Researcher: The target is a TNase-like domain-containing protein from Devosia, possibly just one domain of it: MRLLTGAAITALMTLSAAAQEPMRMCHPGERNGPEKHCVVDGDTIWFYGANLRLQDFDTPEPTAHNSKCPQGQTALEVELAAQASARLLELINTRPFTVEQYGVDTTGNRWEGTVRIDGVDVGDILIEEGLAREWPDGSLFWC

The starting binder is a nanobody, numbered sequentially rather than by an antibody scheme: DVQLVESGGGLVQPGGSLRLSCAASESFLGNNRTAWYRQGPGEQRELVAVIRSFGITKYADSVKGRFTISRDNAKNMVYLLMSNLRPEDTAVYYCNRGPRAPWGQGTQVTVSS

Structure prediction before any mutation:
């Protein structure tokens, strides 16, 4: 069941969670396309086929390859990455939210976006809960 | 859609104080990241201070202990109180949601040496 396309998603930025397809965690190697609707990690989602990097905050990386820790990924980073991803998924699936999508080119590009939970930037929630930092100048406290 | 308007800049002597103001629509500031940035001559724009929901604030190391960001939700205002100003604080100051949001004209702060 598909309610929205990329252009329609932009036009319907204020849709409630009850009107939207539930998100899940993205599967490794999953094909891109208009049906992709999943959480990649605590600061990146696919929303009805649009890949959005959520702006102005940074969550821990789940894999060592992408870790920003100078001495390599820590066990704390892995733990908090899982918690951040799960928390984002829970908020989107259980509370009213909106998605703001920036940019105009969806081919091969990652969009920039903001998710608001009951009007509050989800980045603020994750930072307050110790699951994210201010991007790019915030402390890498999980290292 | 939301416009942020900077004001309060001017010429001030070293060691002086100045309060910058960032005005926004009533529905914006209480639930949004608002930050002050500055850009000196020939320099990249840099983050100065951030205020978020839940009383979260962050400051650049160069301004910690001298600058204070605050919010007045009743007036839909974010402020930057700058104390003990130095010539290196001379810059155009901008308030913005984040670095990708449209930039305003800014407000010039000049600290005479």
């Amino acid at each position: 069941m598909r309610l929205l396309t990329g252009a329609a998603i932009t036009a319907l930025m204020t849709l409630s969670a009850a009107a939207q397809e539930p998100m899940r965690m993205c599967h490794p190697g999953e094909r891109n396309g208009p049906e992709k609707h999943c959480v990649v990690d605590g600061d990146t989602i696919w929303f009805y086929g649009a890949n959005l990097r959520l702006q102005d905050f940074d969550t821990p990386e789940p894999t060592a390859h992408n870790s920003k820790c100078p001495q390599g990924q820590t066990a704390l980073e892995v733990e908090l990455a899982a918690q951040a991803s799960a928390r984002l998924l829970e908020l989107i699936n259980t509370r009213p939210f909106t998605v703001e999508q920036y940019g105009v080119d969806t081919t091969g590009n990652r969009w920039e976006g903001t998710v608001r939970i009951d009007g509050v930037d989800v980045g603020d929630i994750l930072i307050e809960e110790g699951l994210a930092r201010e991007w790019p100048d915030g402390s890498l406290f999980w290292c | 859609d939301v416009q942020l308007v900077e004001s309060g800049g001017g010429l001030v002597q070293p060691g002086g104080s100045l309060r910058l103001s960032c005005a926004a629509s009533e529905s914006f500031l209480g639930n949004n990241r608002t930050a002050w940035y500055r850009q000196g001559p020939g320099e990249q724009r840099e983050l100065v201070a951030v205020i978020r929901s839940f009383g979260i604030t962050k400051y650049a190391d160069s301004v910690k202990g001298r600058f204070t960001i605050s919010r007045d939700n009743a007036k839909n205002m974010v402020y930057l109180l700058m104390s003990n100003l130095r010539p290196e604080d001379t810059a155009v100051y901008y308030c913005n949601r984040g670095p990708r949001a449209p930039w305003g004209q800014g407000t010039q702060v000049t600290v005479s040496s």

How does it sit?

Modeller: The binder's CDR2 lies against a target helix. R52 forms salt bridges with the target's D124 and E134, S53 hydrogen-bonds to D124, and F54 and I56 rest on the helix between D124 and E128. In CDR1, N32 hydrogen-bonds to the target's R116 and R33 pairs with its E134. In CDR3, R100 pairs with the target's E112, while R97 sits near its like-charged R116. All structures and binding changes here come from computer predictions of each variant's interface, not from measurement.

Researcher: The first round changes the binder's V to F at position 50 and G to A at 98. V50 rests against the target's E134, and G98 has no steady contact. Is this predicted to outperform the starting design?

Modeller: No, it underperforms badly, and the model cannot place it reliably. A phenyl ring may crowd E134, though the alanine could also contribute.

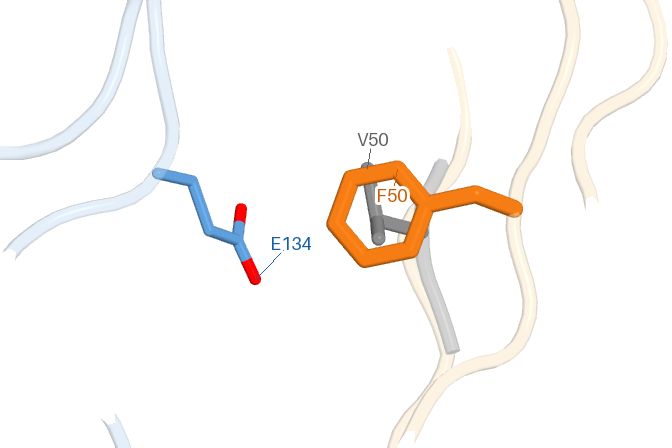
V to F at binder position 50 beside the target's E134, with the old side chain gray, the new one orange and target residues blue. Each close-up shows one of several predicted models, with close polar atoms joined by dashes; only those that persist from model to model count as bonds in the text.

Researcher: Next come S to N at 53, G to Y at 98 and R to H at 100. S53 bonds to the target's D124, R100 pairs with its E112, and G98 is free. Does the predicted association weaken or strengthen?

Modeller: It weakens greatly, with no dependable pose. Disturbed bonds to either acid, or tyrosine's bulk, could be responsible.

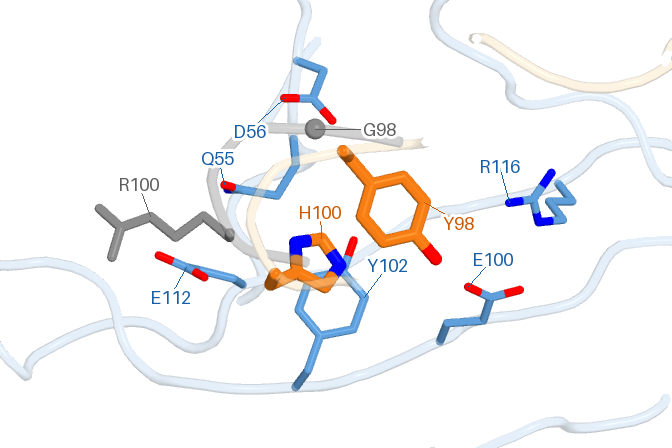
R to H at 100 and G to Y at 98, with target residues including Q55, D56 and E112.

Researcher: Now K to H at 58 alone, where the CDR2 lysine only grazes the target's E134 and S139. Is modelled binding up, down or flat?

Modeller: Up, by a lot, making this the current lead. H58 lies against the target's E134 and D137 and hydrogen-bonds to D137. A compact polar ring probably fits this acidic loop better than a long, flexible lysine.

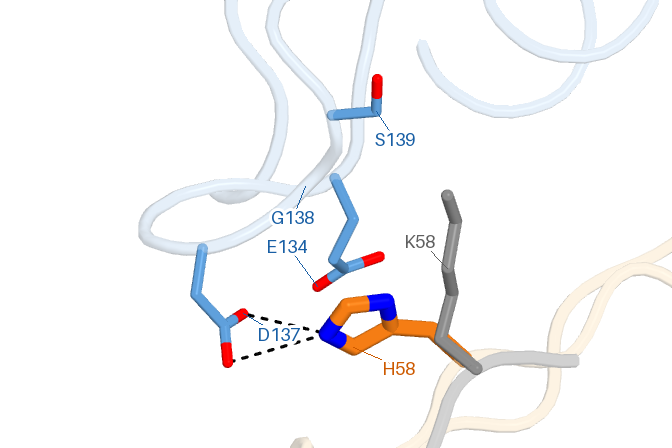
K to H at 58, with the target's E134, D137, G138 and S139.

Researcher: On that lead, take H to I at 58 and R to N at 100. H58 has its bond to the target's D137, while R100 now just brushes Q55 and E112. Is predicted binding worse?

Modeller: Yes, worse. N100 hydrogen-bonds to the target's Q55 and E112, the binder's L47 reaches D137, and R52 gains a salt bridge to D121. But I58 touches only E134, and S53 loses its backbone bond to D124. Isoleucine cannot replace histidine's hydrogen bond, which may outweigh the gains.

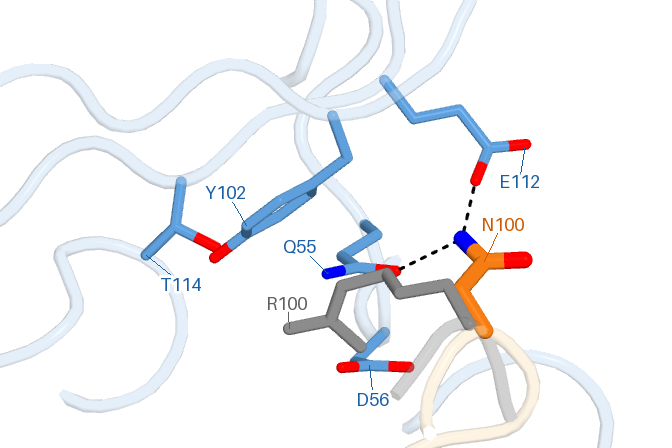
R to N at 100, with target residues including Q55, Y102 and E112.

Researcher: Suppose we swap G to N at 30, N to D at 32 and R to N at 100. G30 has no steady contact, N32 bonds to the target's R116, and R100 skims Q55 and E112. Is that a predicted upgrade?

Modeller: Yes, an upgrade, and all three carry forward. D32 forms a salt bridge with the target's R116, N100 bonds to Q55 and E112 and rests on Y102, and N30 has no steady partner. Charge pairing and the short amide both plausibly help, but neither is isolated.

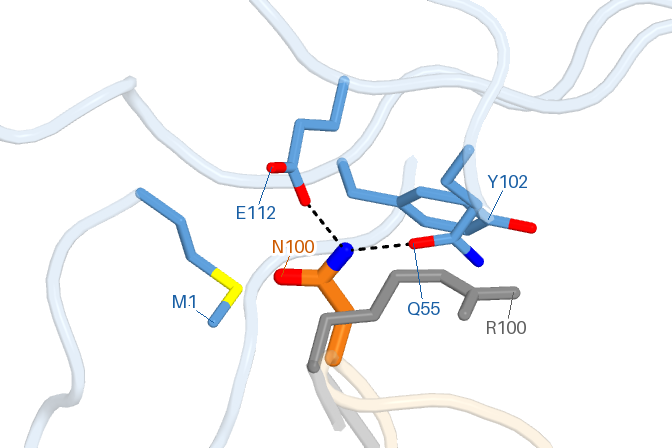
R to N at 100, with the old binder laid onto the new pose near the target's Q55, Y102 and E112.

Researcher: Next are L to V at 29, R to H at 52 and N to I at 100. L29 holds no contact, and N100 has those new bonds. R52 bridges the target's D124 and E134, bonds to D56's backbone and lies against I127. Is this expected to outperform the current lead?

Modeller: No, it falls far short and finds no convincing placement. Histidine probably cannot span both acids, and isoleucine's side chain cannot hydrogen-bond.

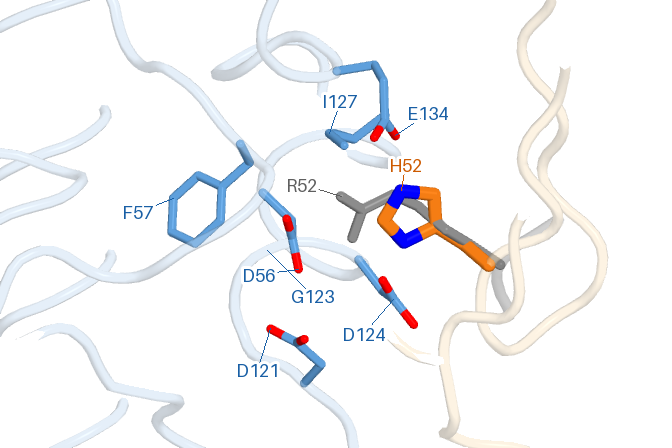
R to H at 52, laid onto the earlier pose near the target's D56, D124, I127 and E134.

Researcher: What about F to Y at 54 and R to N at 97? F54 covers the target's V120, D124, I125 and E128, and R97 neighbours its R116. Does the modelled association weaken or strengthen?

Modeller: It weakens sharply, leaving the pose uncertain. Removing a like charge sounds helpful, but R97 may support its own loop, or tyrosine's hydroxyl may fit poorly on the helix.

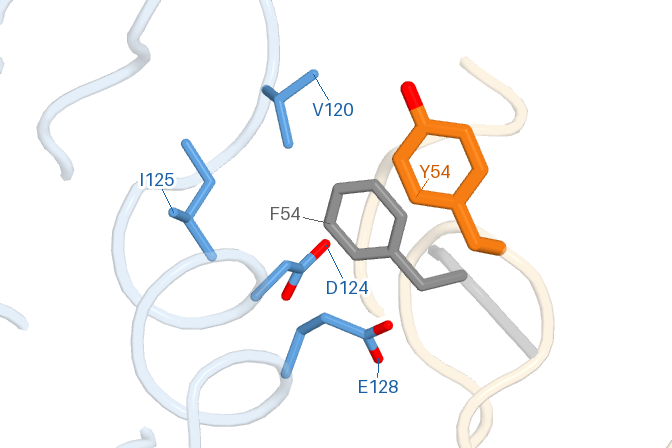
F to Y at 54, laid onto the earlier pose near the target's V120, D124, I125 and E128.

Researcher: Now R to P at 52 and P to S at 99. R52 links the target's D124 and E134, and P99 lightly touches Q55 and D56. Is predicted binding up, down or flat?

Modeller: Far down, without a reliable pose. Proline cannot form those salt bridges and may distort CDR2, so it is the likelier cause.

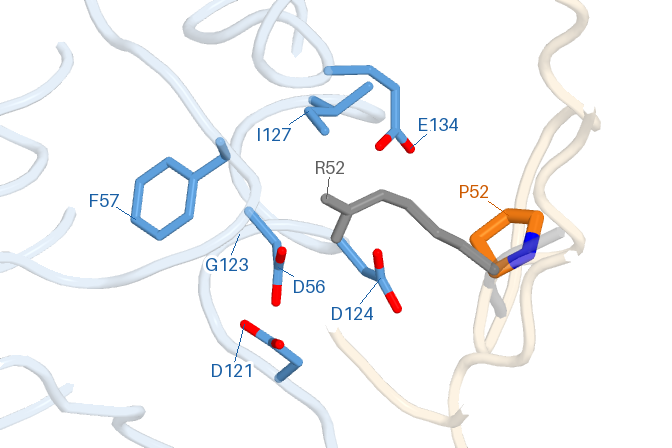
R to P at 52, with target residues including D56, D124, I127 and E134.

Researcher: Take L to S at 29, F to L at 54 and P to S at 99. L29 is unengaged, F54 covers the target's helix and V120, and P99 grazes its Q55 and D56. Is this computed to bind worse?

Modeller: Yes, worse. S99 gains hydrogen bonds to the target's Q55 and D56, and S29 stays unengaged. But L54 keeps only E128, and the binder's I56 loses D124. Leucine seems to cover too little of the patch the ring occupied.

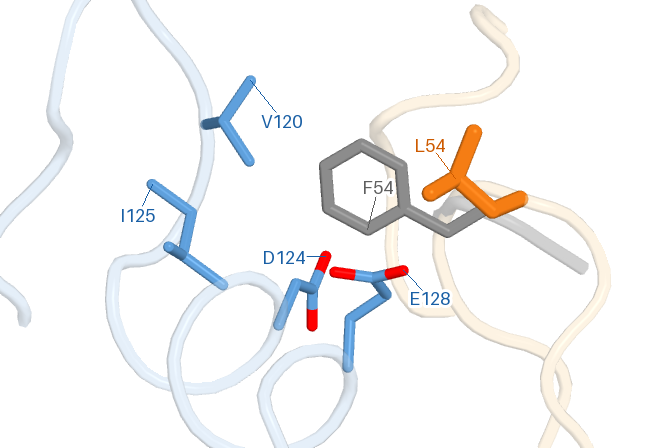
F to L at 54, with the target's V120, D124, I125 and E128.

Researcher: Suppose we swap R to K at 52, S to L at 53 and N to S at 100. R52 and S53 both hold the target's D124, and N100 bonds to its Q55 and E112. Would the model call that an upgrade?

Modeller: No, a large downgrade, with no trustworthy pose. Lysine keeps the charge but lacks arginine's forked tip, leucine has no hydroxyl, and serine is shorter than asparagine. Any of these could matter.

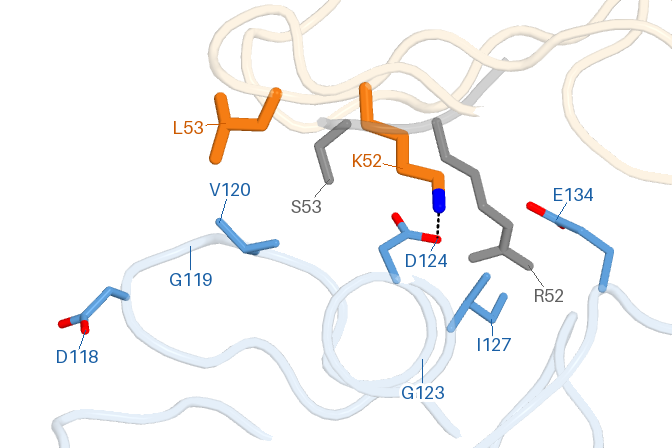
R to K at 52 and S to L at 53, with target residues including D124, I127 and E134.

Researcher: Next are R to L at 52 and G to R at 98. R52 pairs with the target's D124 and E134, and G98 now brushes its D56. Is this predicted to outperform the current lead?

Modeller: No, it underperforms heavily and cannot be placed with confidence. Leucine leaves those acids without their shared partner, and arginine at 98 apparently does not compensate.

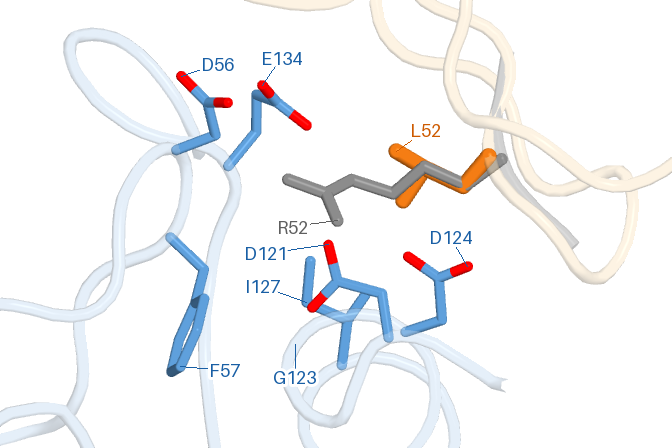
R to L at 52, laid onto the earlier pose near the target's D56, D124, I127 and E134.

Researcher: Consider L to Y at 29, F to Y at 54 and H to S at 58. L29 has no steady partner, F54 sits on the target's helix, and H58 bonds to its D137. Does the computed association weaken or strengthen?

Modeller: It weakens greatly, and no clear pose emerges. Serine may not reach D137. Y54 also appears in a second large loss, which is suggestive, though it never comes alone.

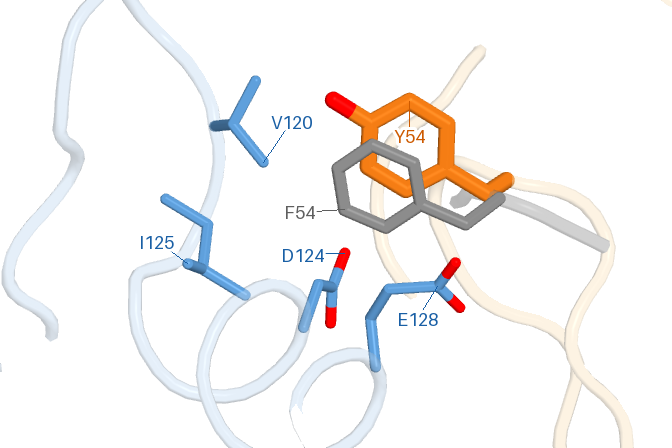
F to Y at 54, laid onto the earlier pose beside the target's V120, D124, I125 and E128.

Researcher: Now G to S at 98 and P to R at 99. Both old residues skim the target's D56, and P99 also its Q55. Is expected binding up, down or flat?

Modeller: Up, so both join the current lead. The pose shifts, S98 hydrogen-bonds to the target's Q55 and D56, and the binder's N100 settles against E112. R99 only grazes D56 and P136. A small hydroxyl seems to suit this spot, though replacing proline may also let CDR3 adjust.

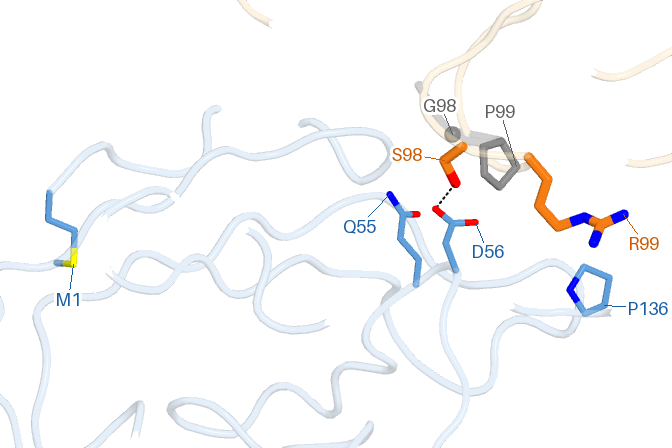
P to R at 99 and G to S at 98, with the target's M1, Q55, D56 and P136.

Researcher: Then R to S at 33 and R to H at 52. R33 forms salt bridges with the target's D56 and E134, and R52 with D124 and E134. Is predicted binding worse?

Modeller: Yes, far worse, with no dependable placement. Removing both arginines probably leaves this acidic cluster poorly compensated.

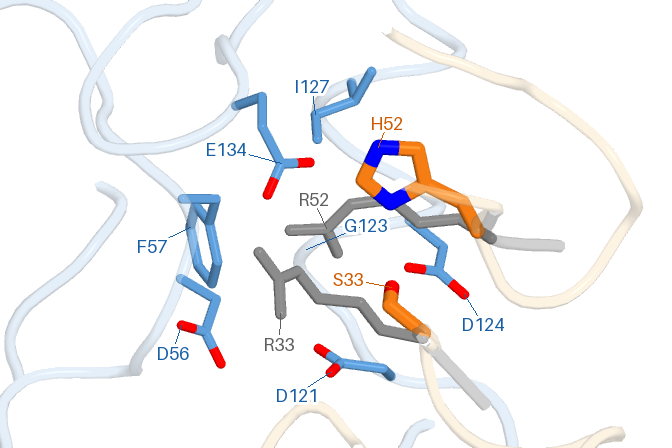
R to H at 52 and R to S at 33, laid onto the earlier pose near the target's D56, D124 and E134.

Researcher: Suppose we swap R to S at 33, I to L at 56 and S to P at 98. R33 pairs with the target's D56 and E134, the binder's I56 rests on D124, I127 and E128, and S98 bonds to Q55 and D56. Is that a predicted upgrade?

Modeller: No, a large downgrade, and the pose moves. S33 has no steady contact, L56 only brushes the target's I127, and P98 only brushes D56. R99 reaches the target's Y102, but N100 loses Q55 and E112. All three loops seem to loosen, so no single change can be blamed.

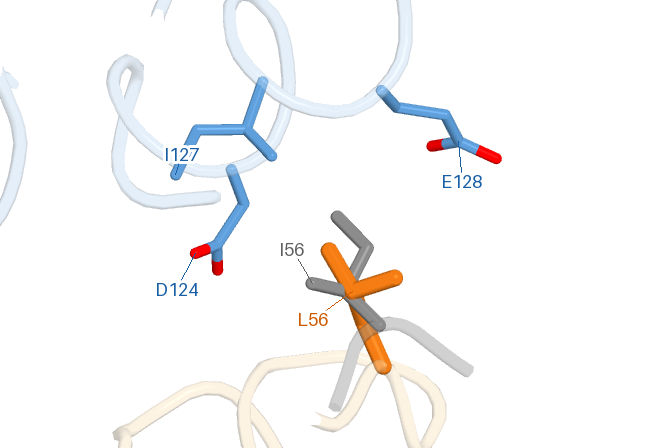
I to L at 56, with the target's D124, I127 and E128.

Researcher: Take R to K at 52 and N to Y at 100. R52 holds the target's D56 backbone, D124 and E134, and N100 bonds to its Q55 and E112. Is this modelled to outperform the current lead?

Modeller: No, it underperforms by a wide margin, and its placement is uncertain. Charge alone may not suffice at 52, or tyrosine may be too bulky at 100.

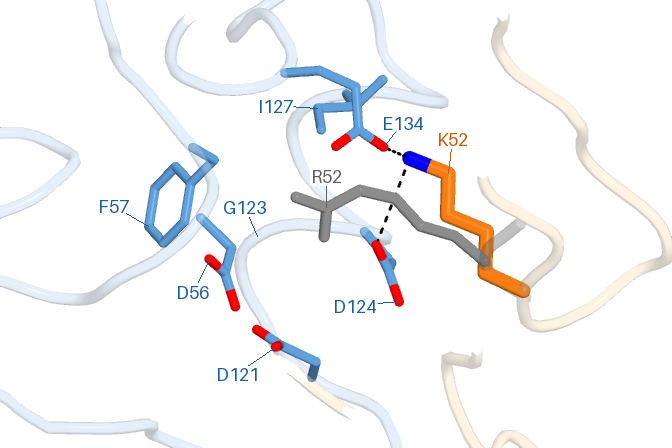
R to K at 52, with target residues including D56, D124, I127 and E134.

Researcher: Which design comes out best overall?

Modeller: The one carrying N30, D32, H58, S98, R99 and N100, predicted with a confident interface and far better binding than the start: DVQLVESGGGLVQPGGSLRLSCAASESFLNNDRTAWYRQGPGEQRELVAVIRSFGITHYADSVKGRFTISRDNAKNMVYLLMSNLRPEDTAVYYCNRSRNAPWGQGTQVTVSS

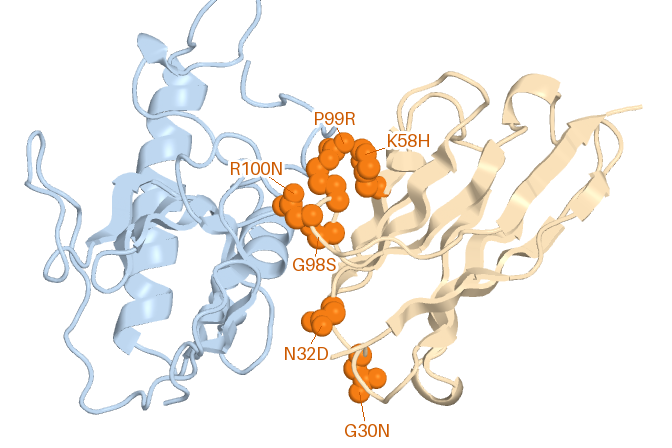
The final complex, with the target pale blue, the binder pale orange and side chains that differ from the start as orange spheres.

Researcher: What does this target want from a binder?

Modeller: The predictions favor arginines at binder positions 33 and 52, facing the target's acidic D56, D124 and E134. Along the helix they favor a small hydroxyl at 53, phenylalanine at 54 and isoleucine at 56, with compact valine nearby at 50. Histidine at 58, bonding to the target's D137, is the only gain isolated by a single change. Around the edges, they favor an acid at 32 for the target's R116, and short polar side chains at 98 and 100 for its Q55, D56 and E112.

They argue against replacing R52, even with lysine, altering the ring at 54, or giving up the hydrogen bond at 58. Bulky residues at 50, 98 and 100 also look risky. Each of those warnings rests on combined changes, so it is an inference about the individual position.